Researcher: The target is an RNA-binding S4 domain-containing protein from Hyphomicrobiales, possibly one domain of it: MPGTAPPPAGPEPARQRLDKWLWFTRVVKTRSLAARLVTEGHVRVNSVRVETAAKAVKPGDVVTVALERHVRVLKVLSSGERRGPAPEARTLYEDLAPRPAATPGDDAGEGPDDEAEADGTED

The starting design is a 93-residue minibinder: QPSDEEQFREIIEAMEDDPFARRVFRYLVREYGPAEFIEILRAMGFDLGRVRGDPGWFERNPEFIERLILEIAEYRRRRREEEEEEERRRRQQ

Co-folded model of the target and the binder:
């Protein structure tokens, strides 16, 4: 059987845009902030800085996010279908560097409490 | 010998062009204190002189930051276990 390539593997793992994933996991309060963190160089995937918010992540990837007041290191377990409540969001990742007991409000993610998307650029 | 705070300041200055690394290091020192931060860096074999002479070091060593975050978390877990064991022994007197 000369020249035959092997058949393609089965379906690829579900992939999801990094900005949506950060929003669905409740790492940030808004998708705009997620995109900003990525384009400003505050997010790494598998130790590589990512500056494109559309970068896809998949199960097994490790996402590191340097937020204004804390840092998250999250292993992707699955893509999300929506920004659900915090228990649903926690099923999307494994927290590799868990913090001491979170303060109230941490489940909403990083970002201002009002709905106006203020200039989110910080030092 | 420079103080722990001086060593931390030198590290931050060496990464002026890396906003990710600066945020991470500031967070780690604020959360865990400069002494524990420097102790863990030393235990990892980190050489401050190498970073001072090479401002692009963190860009070429991208996994170092994630490893540092995880090492500090493990260090703190181990220290808490030791403190709890010591407290149990004291209560048995």
């Amino acid at each position: 059987m000369p020249g035959t390539a092997p058949p393609p593997a089965g379906p690829e793992p579900a992939r999801q845009r990094l900005d949506k994933w950060l929003w669905f996991t409740r790492v940030v309060k808004t998708r705009s902030l997620a995109a900003r963190l990525v384009t400003e160089g505050h997010v790494r995937v598998n130790s590589v800085r990512v500056e494109t918010a559309a970068k896809a992540v998949k199960p097994g990837d490790v996402v590191t996010v340097a937020l204004e007041r804390h840092v998250r290191v999250l292993k992707v377990l699955s893509s999300g279908e929506r920004r659900g409540p915090a228990p649903e969001a926690r099923t999307l990742y494994e927290d590799l560097a868990p913090r001491p007991a979170a303060t109230p409000g941490d489940d909403a993610g990083e970002g201002p409490d009002d709905e106006a998307e203020a200039d989110g650029t910080e030092d | 010998q420079p103080s722990d705070e001086e060593q931390f300041r030198e590290i931050i200055e060496a990464m002026e062009d890396d906003p990710f690394a600066r945020r991470v290091f500031r967070y780690l020192v604020r959360e865990y204190g400069p002494a524990e931060f420097i102790e863990i860096l030393r235990a990892m074999g980190f050489d401050l002189g190498r970073v001072r002479g090479d401002p692009g070091w963190f860009e070429r060593n991208p996994e170092f930051i994630e490893r540092l975050i995880l090492e500090i978390a493990e260090y703190r877990r181990r220290r808490r276990e030791e403190e709890e064991e010591e407290e149990r022994r004291r209560r048995q007197q």

How does it sit?

Modeller: Every structure and effect on binding here comes from computation, not experiment. On the binder's second helix, F20 lies against target H42, R44, T64 and A66, while V24 and Y27 meet target V71. Binder R23 and R30 hydrogen-bond to the target backbone. On the fifth helix, E66 hydrogen-bonds to target S47 and T64, I69 rests on target V71 and V73, and L70 on target L96. Binder D18 and E59 form salt bridges with target R44 and R49, respectively.

Researcher: Binder E59 reaches target R49 from a loop, and E63 in the fifth helix grazes target S47. Does E to V at position 59, with E to Q at 63, weaken the interaction?

Modeller: No, the predicted interaction is essentially unaffected, and the starting design stays. V59 loses the salt bridge, Q63 still grazes target S47, and binder P62 slips off that serine. The bridge appears dispensable.

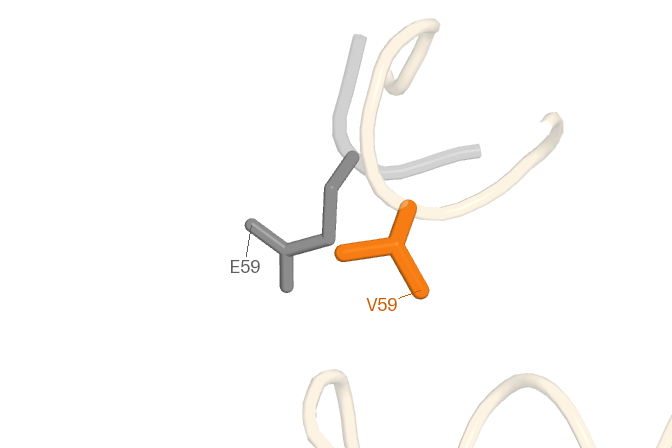
E to V at 59, with the old binder overlaid on the new pose and no target residue near enough to draw; close-ups show old side chains gray, new ones orange and target residues blue. Throughout, dashed lines are the polar contacts of just the one model drawn; the text counts only contacts that most of the models share.

Researcher: Binder P19, in the second helix, touches target H42, and I69 covers target V71 and V73. Imagine P to Q at position 19 with I to A at 69. How would affinity compare?

Modeller: Predicted affinity is far lower, and the variant has no reliable placement. Alanine may be too small to cover the valines, though either substitution could be responsible.

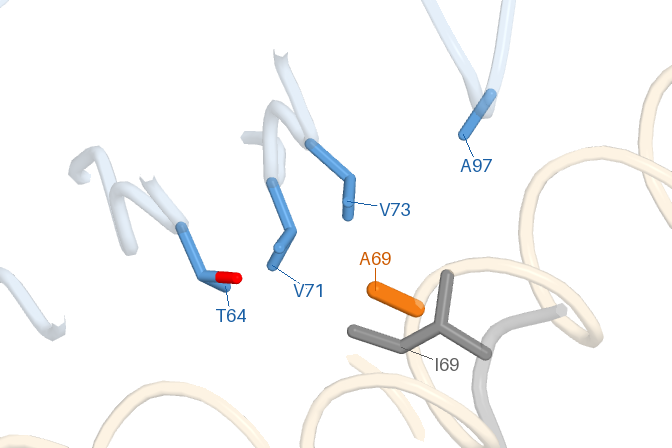
I to A at 69, with target T64, V71, V73 and A97.

Researcher: Binder P34, in the third helix, has no lasting contact, while L70 touches target L96. Rate P to L at position 34 with L to I at 70: helps, hurts or neutral?

Modeller: It helps predicted binding, and both carry forward. I70 still meets target L96, and L34 stays off the interface. Isoleucine may fit better, or leucine may steady its helix, but the contacts do not settle it.

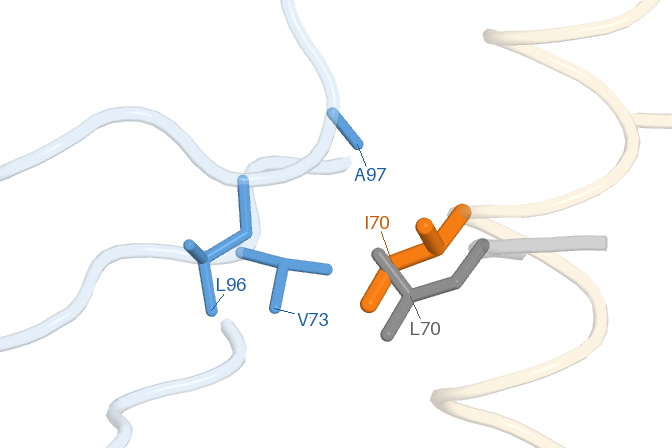
L to I at 70, with target V73, L96 and A97.

Researcher: Binder F20 spans target H42, R44, T64 and A66, and loop residue P62 touches target S47. How does F to A at position 20 with P to H at 62 stack up against the best design so far?

Modeller: Far behind in predicted binding, with no dependable bound arrangement. Removing the ring probably empties a central packing site, although the histidine could contribute.

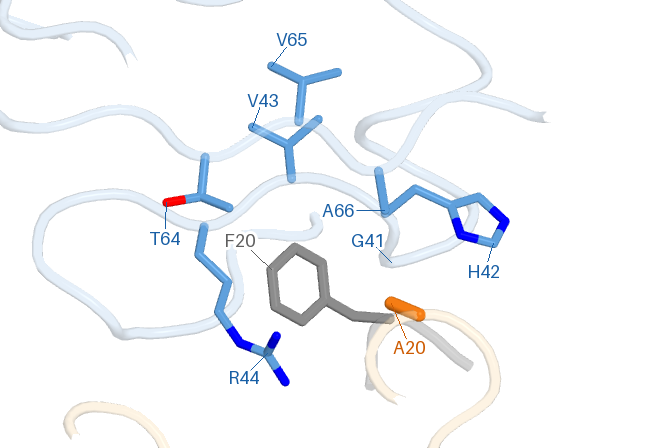
F to A at 20, with target residues including H42, R44, T64 and A66.

Researcher: Binder P19 now only brushes target E40, H42 and R49, while E66 hydrogen-bonds to target S47 and T64. Which way does P to A at position 19 with E to Q at 66 shift affinity?

Modeller: Upward, by prediction, and both are kept. A19 brushes target H42, while Q66 keeps a hydrogen bond to target S47 and leans on target V62. Binder E31 and Y32 take over from R80 against target P100. A neutral amide may suit this partly hydrophobic surface better than a charge, but its effect cannot be separated from the alanine's.

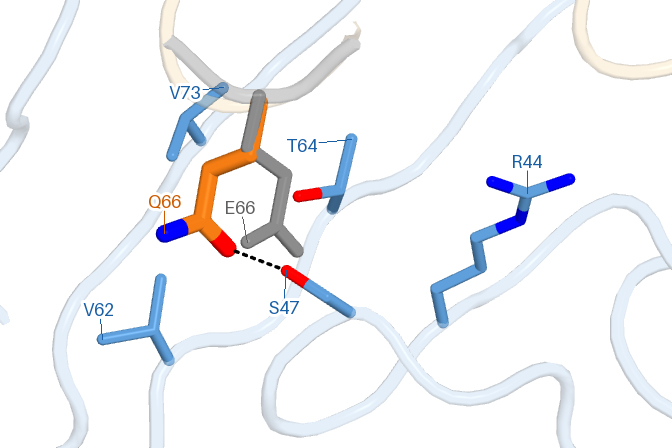
E to Q at 66, with target R44, S47, V62, T64 and V73.

Researcher: Binder R30 lies along target R69 and bonds to its backbone, and Q66 meets target S47 and V62. How do R to H at position 30 and Q to Y at 66 affect the bound state?

Modeller: The modelled complex is strongly destabilised. H30 loses contact, Y66 rests on target V62 and V73 without the serine bond, and binder Y32 leaves target P100. Losing hydrogen bonds on both helices plausibly outweighs the new packing.

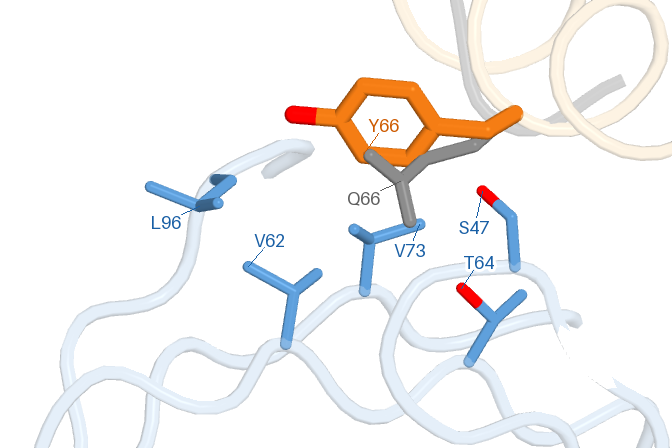
Q to Y at 66, with target S47, V62, T64, V73 and L96.

Researcher: Binder F20 sits against target H42, R44, T64 and A66, and E31, further along the helix, against target P100. Does F to Y at position 20 with E to K at 31 weaken the interaction?

Modeller: Yes, it is predicted to weaken greatly. Both residues keep their partners, while binder Y27 gains target R69 and Y32 loses target P100. These contacts explain little. The added hydroxyl may be costly to bury, or the charge reversal may be unfavorable near target arginines.

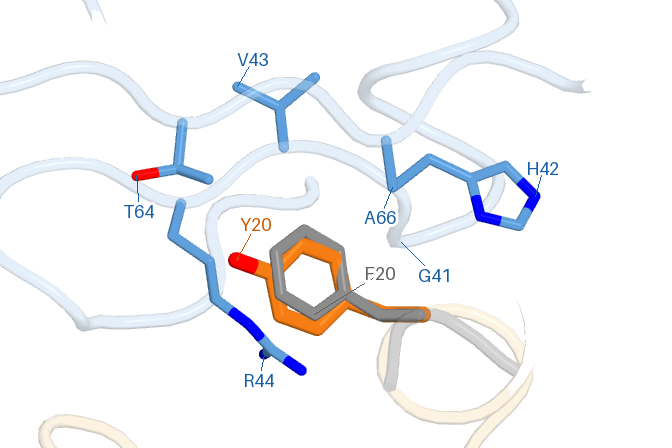
F to Y at 20, with target G41, H42, V43, R44, T64 and A66.

Researcher: Binder P62 touches target S47, and I70 now meets target V73 and L96. Imagine the best design so far with only P to N at position 62 and I to F at 70 changed. How does affinity compare?

Modeller: Computed affinity is much lower. Yet N62 adds hydrogen bonds to target R44 and the S47 backbone, and F70 keeps both partners. Binder Q66 switches its bond from target S47 to T64. The bulky ring may fit poorly, or the loop may miss proline's rigidity.

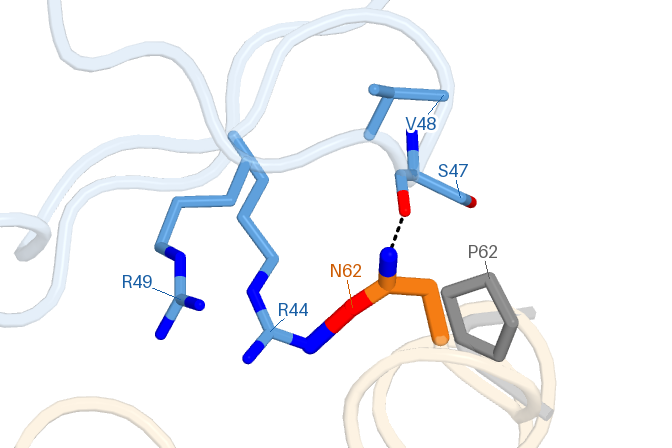
P to N at 62, with target R44, S47, V48 and R49.

Researcher: Binder Y27 lies on target H70 and V71, and R30 holds the backbone of target R69. How do you rate Y to W at position 27 with R to Q at 30?

Modeller: It hurts predicted binding badly. W27 keeps tyrosine's partners and adds its own bond to the backbone of target R69, while Q30 loses contact. The larger ring apparently cannot make up for arginine's reach, or brings a cost of its own.

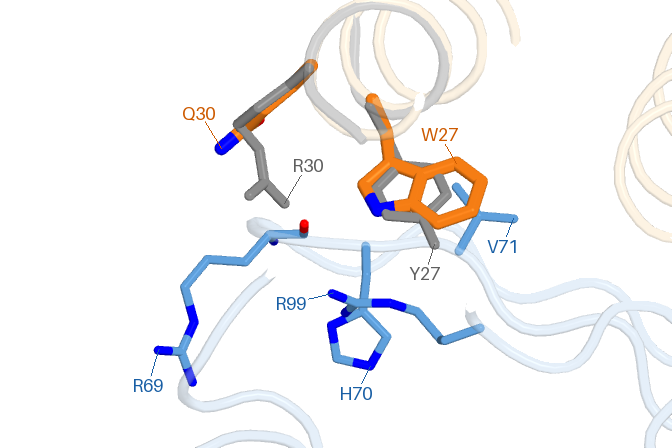
Y to W at 27 and R to Q at 30, with target R69, H70, V71 and R99.

Researcher: On the fifth helix, binder I70 covers target V73 and L96, and R77 skims target P98. Where does I to T at position 70 with R to Q at 77 stand?

Modeller: Far behind the best design so far, as modelled. Neither new residue holds a contact. Threonine branches like isoleucine but is smaller and polar, which probably leaves the hydrophobic patch uncovered.

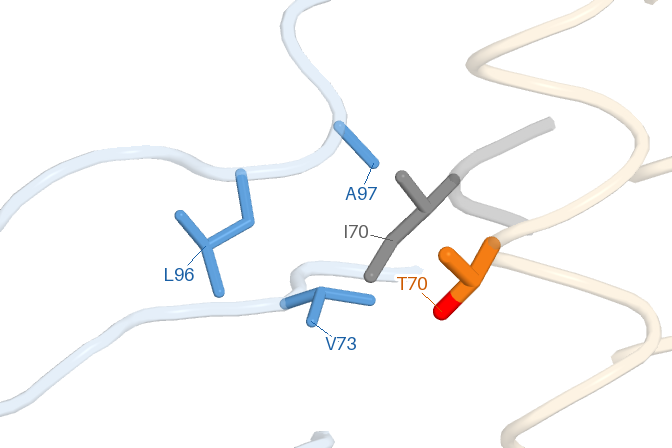
I to T at 70, with target V73, L96 and A97.

Researcher: Binder E31 touches target P100, and I70 sits on that same patch. Predict the direction of affinity for E to S at position 31 with I to E at 70.

Modeller: Expected affinity drops steeply, and no trustworthy pose emerges. A carboxylate facing valine and leucine is the likeliest problem, since it would shed water without gaining a polar partner. The serine's share is unknown.

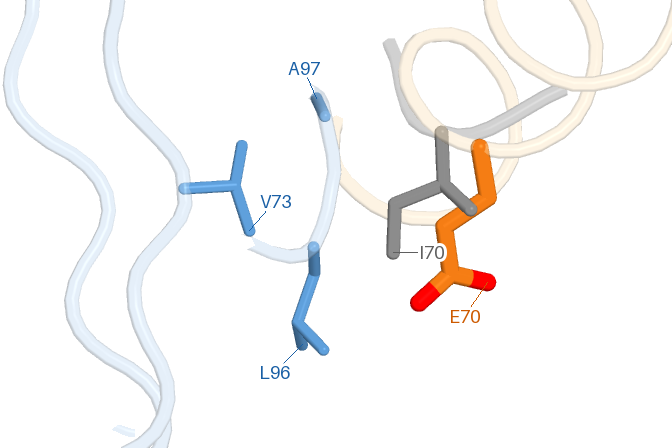
I to E at 70, overlaid on the earlier design's pose, with target V73, L96 and A97.

Researcher: Binder E59 pairs with target R49, and R80, on the fifth helix, just reaches target A101. What do E to Q at position 59 and R to V at 80 do to the bound state?

Modeller: Its predicted stability is about the same, so neither is kept. Both positions lose contact, while binder R23 gains a hydrogen bond to target H42 and a salt bridge to target E68, and Y27 meets target R69. Those gains may compensate, or the bridge from 59 may again matter little.

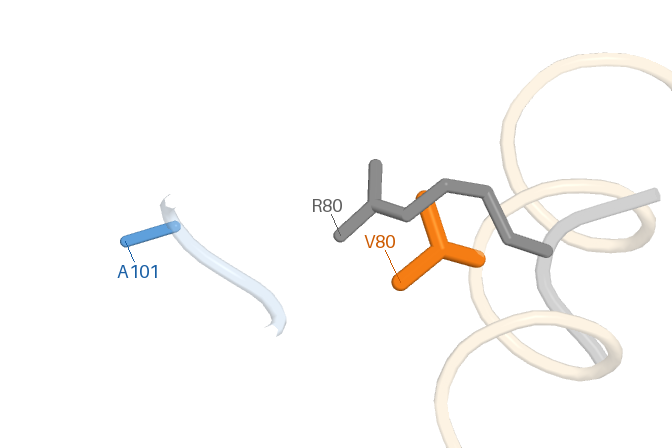
R to V at 80, with target A101.

Researcher: Binder F20 occupies its site beside target H42, and A73, on the fifth helix, touches target A97. Does F to Y at position 20 with A to G at 73 weaken the interaction?

Modeller: Yes, severely in the prediction. Y20 keeps the ring's contacts, but G73 loses its partner and binder E31 leaves target P100. Glycine may loosen the helix. Both Y20 variants fare poorly, which casts suspicion on the hydroxyl without isolating it.

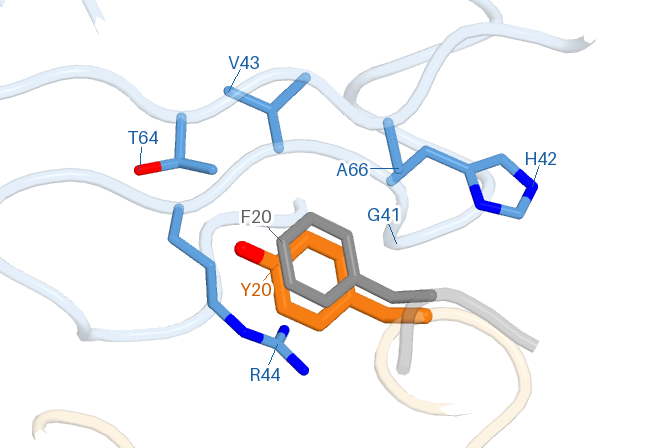
F to Y at 20, among target G41, H42, V43, R44, T64 and A66.

Researcher: Binder R30 bonds to the backbone of target R69, and I69 rests on target V73. Imagine R to L at position 30 with I to T at 69. How does affinity compare?

Modeller: Predicted affinity is lower. T69 still touches target V73, but L30 makes no stable contact. Binder E59 also loses its salt bridge, and Q66 its bond to target S47. Leucine's side chain cannot donate a hydrogen bond, which probably explains part of the loss.

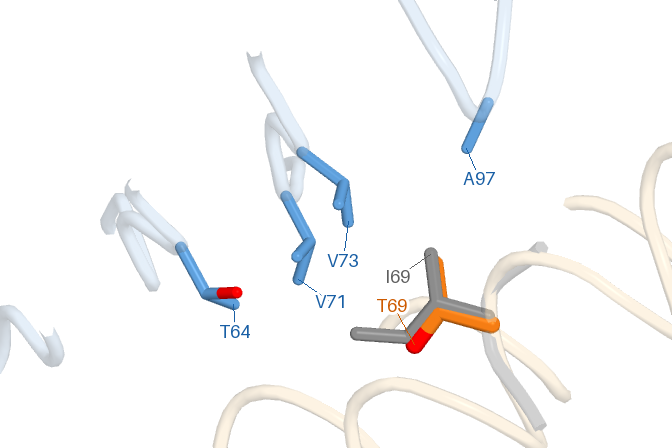
I to T at 69, with target T64, V71, V73 and A97.

Researcher: Binder R23 stretches across target H42, A66, L67 and E68, bonding to the A66 backbone. Binder R76, on the fifth helix, grazes target P100. Rate R to E at position 23 with R to V at 76.

Modeller: It hurts computed binding. E23 makes only a hydrogen bond to target H42, and V76 has no firm contact, though binder Y27 gains target R69. Glutamate is probably too short to replace arginine's packing, and target E68 may repel it.

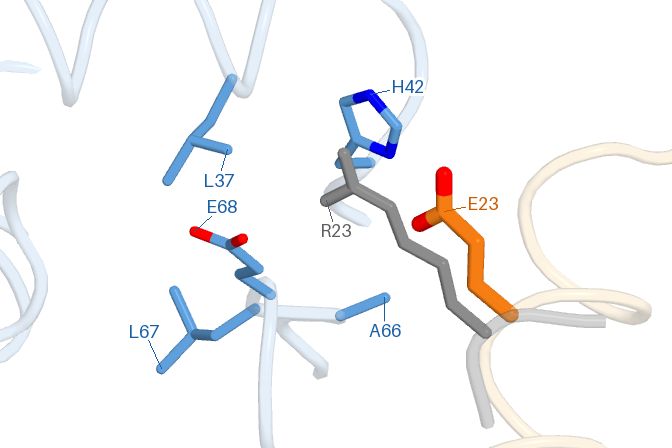
R to E at 23, with target L37, H42, A66, L67 and E68.

Researcher: Binder R23 has those same contacts, and I65, on the fifth helix, brushes target R44. How does R to K at position 23 with I to Q at 65 stack up?

Modeller: Behind on predicted binding, and the binder shifts. K23 touches target A66 and bonds to the target L67 backbone, while Q65 brushes target R44 and S47. New contacts form with target V43, N46 and T64, but binder R30 loses its backbone bond and I70 its hydrophobic partners. Positive charge alone may not hold the pose, although Q65 could also move it.

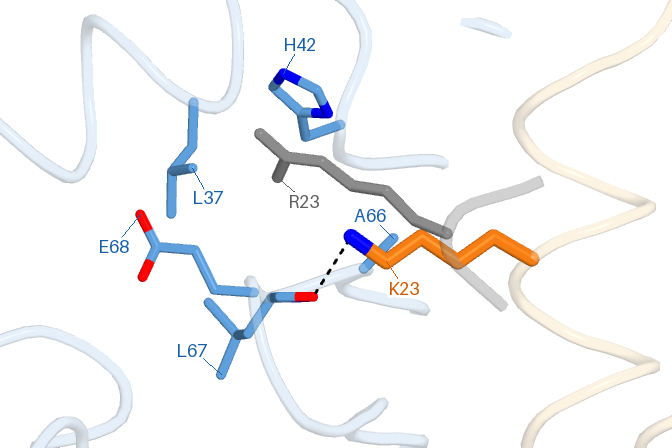
R to K at 23, with target L37, H42, A66, L67 and E68.

Researcher: Binder I12, in the first helix, has no regular target partner, and R80 skims target A101. Which way does I to M at position 12 with R to M at 80 move affinity?

Modeller: Predicted affinity rises, making this the best design so far. Neither methionine steadily touches the target, so the contacts do not explain the gain.

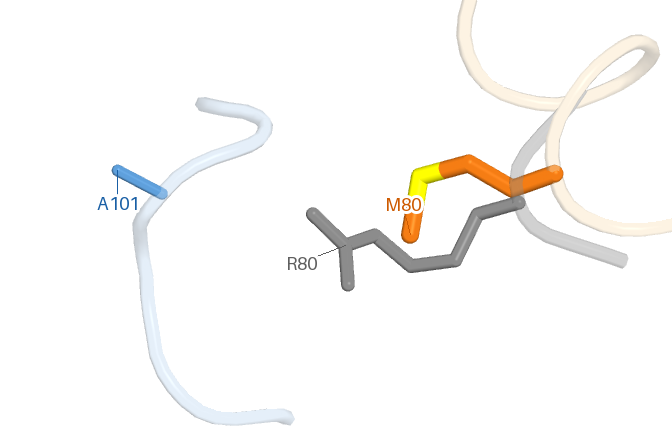
R to M at 80, with target A101.

Researcher: Binder E36 and E83, in the third and fifth helices, have no lasting target contact. How do E to N at position 36 and E to R at 83 affect the bound state?

Modeller: Its modelled stability hardly changes, and neither is kept. Both stay off the interface. Binder E31 gains a salt bridge with target R99, while binder R30 nears the like charge of target R69, effects that may cancel.

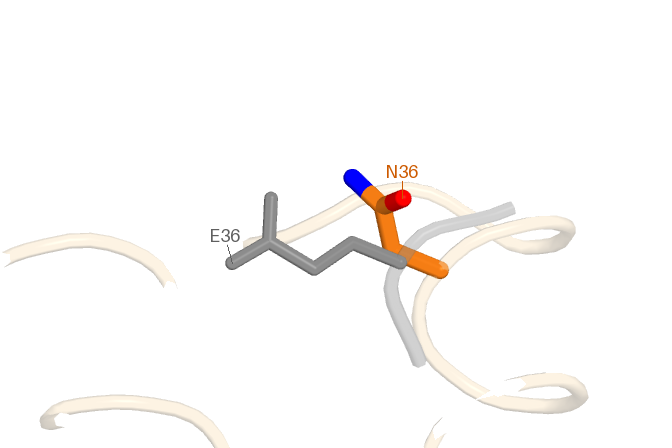
E to N at 36, with no target residue near enough to draw.

Researcher: Which design is best overall?

Modeller: The one carrying M12, A19, L34, Q66, I70 and M80. It has a confidently modelled interface and is predicted to bind far better than the start: QPSDEEQFREIMEAMEDDAFARRVFRYLVREYGLAEFIEILRAMGFDLGRVRGDPGWFERNPEFIQRLIIEIAEYRRRRMEEEEEEERRRRQQ

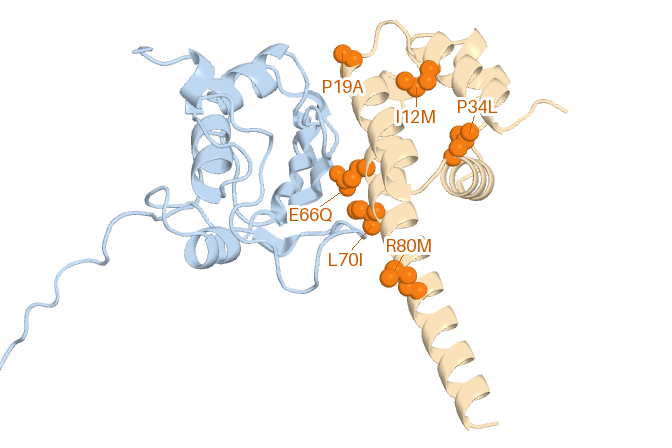
The final complex, with the target pale blue, the binder pale orange and side chains that differ from the start as orange spheres.

Researcher: What does this target want from a binder?

Modeller: Substitutions come in pairs here, so single-position preferences are inferences. On the binder's second helix, the predictions favor phenylalanine at 20 against target H42, R44, T64 and A66, with valine at 24 and tyrosine at 27 over target V71. They favor arginines at 23 and 30, long enough to hydrogen-bond to the target backbone at A66 and R69.

On the fifth helix, they favor glutamine at 66 for target S47, isoleucines at 69 and 70 across target V71, V73 and L96, and alanine at 73 against target A97. The salt bridge from binder position 59 looks optional.

They argue against shrinking or hydroxylating the ring at 20, replacing either arginine, or placing tyrosine at 66, small residues at 69, polar or aromatic ones at 70, or glycine at 73. Extra hydrogen bonds elsewhere do not appear to repay disturbing these positions.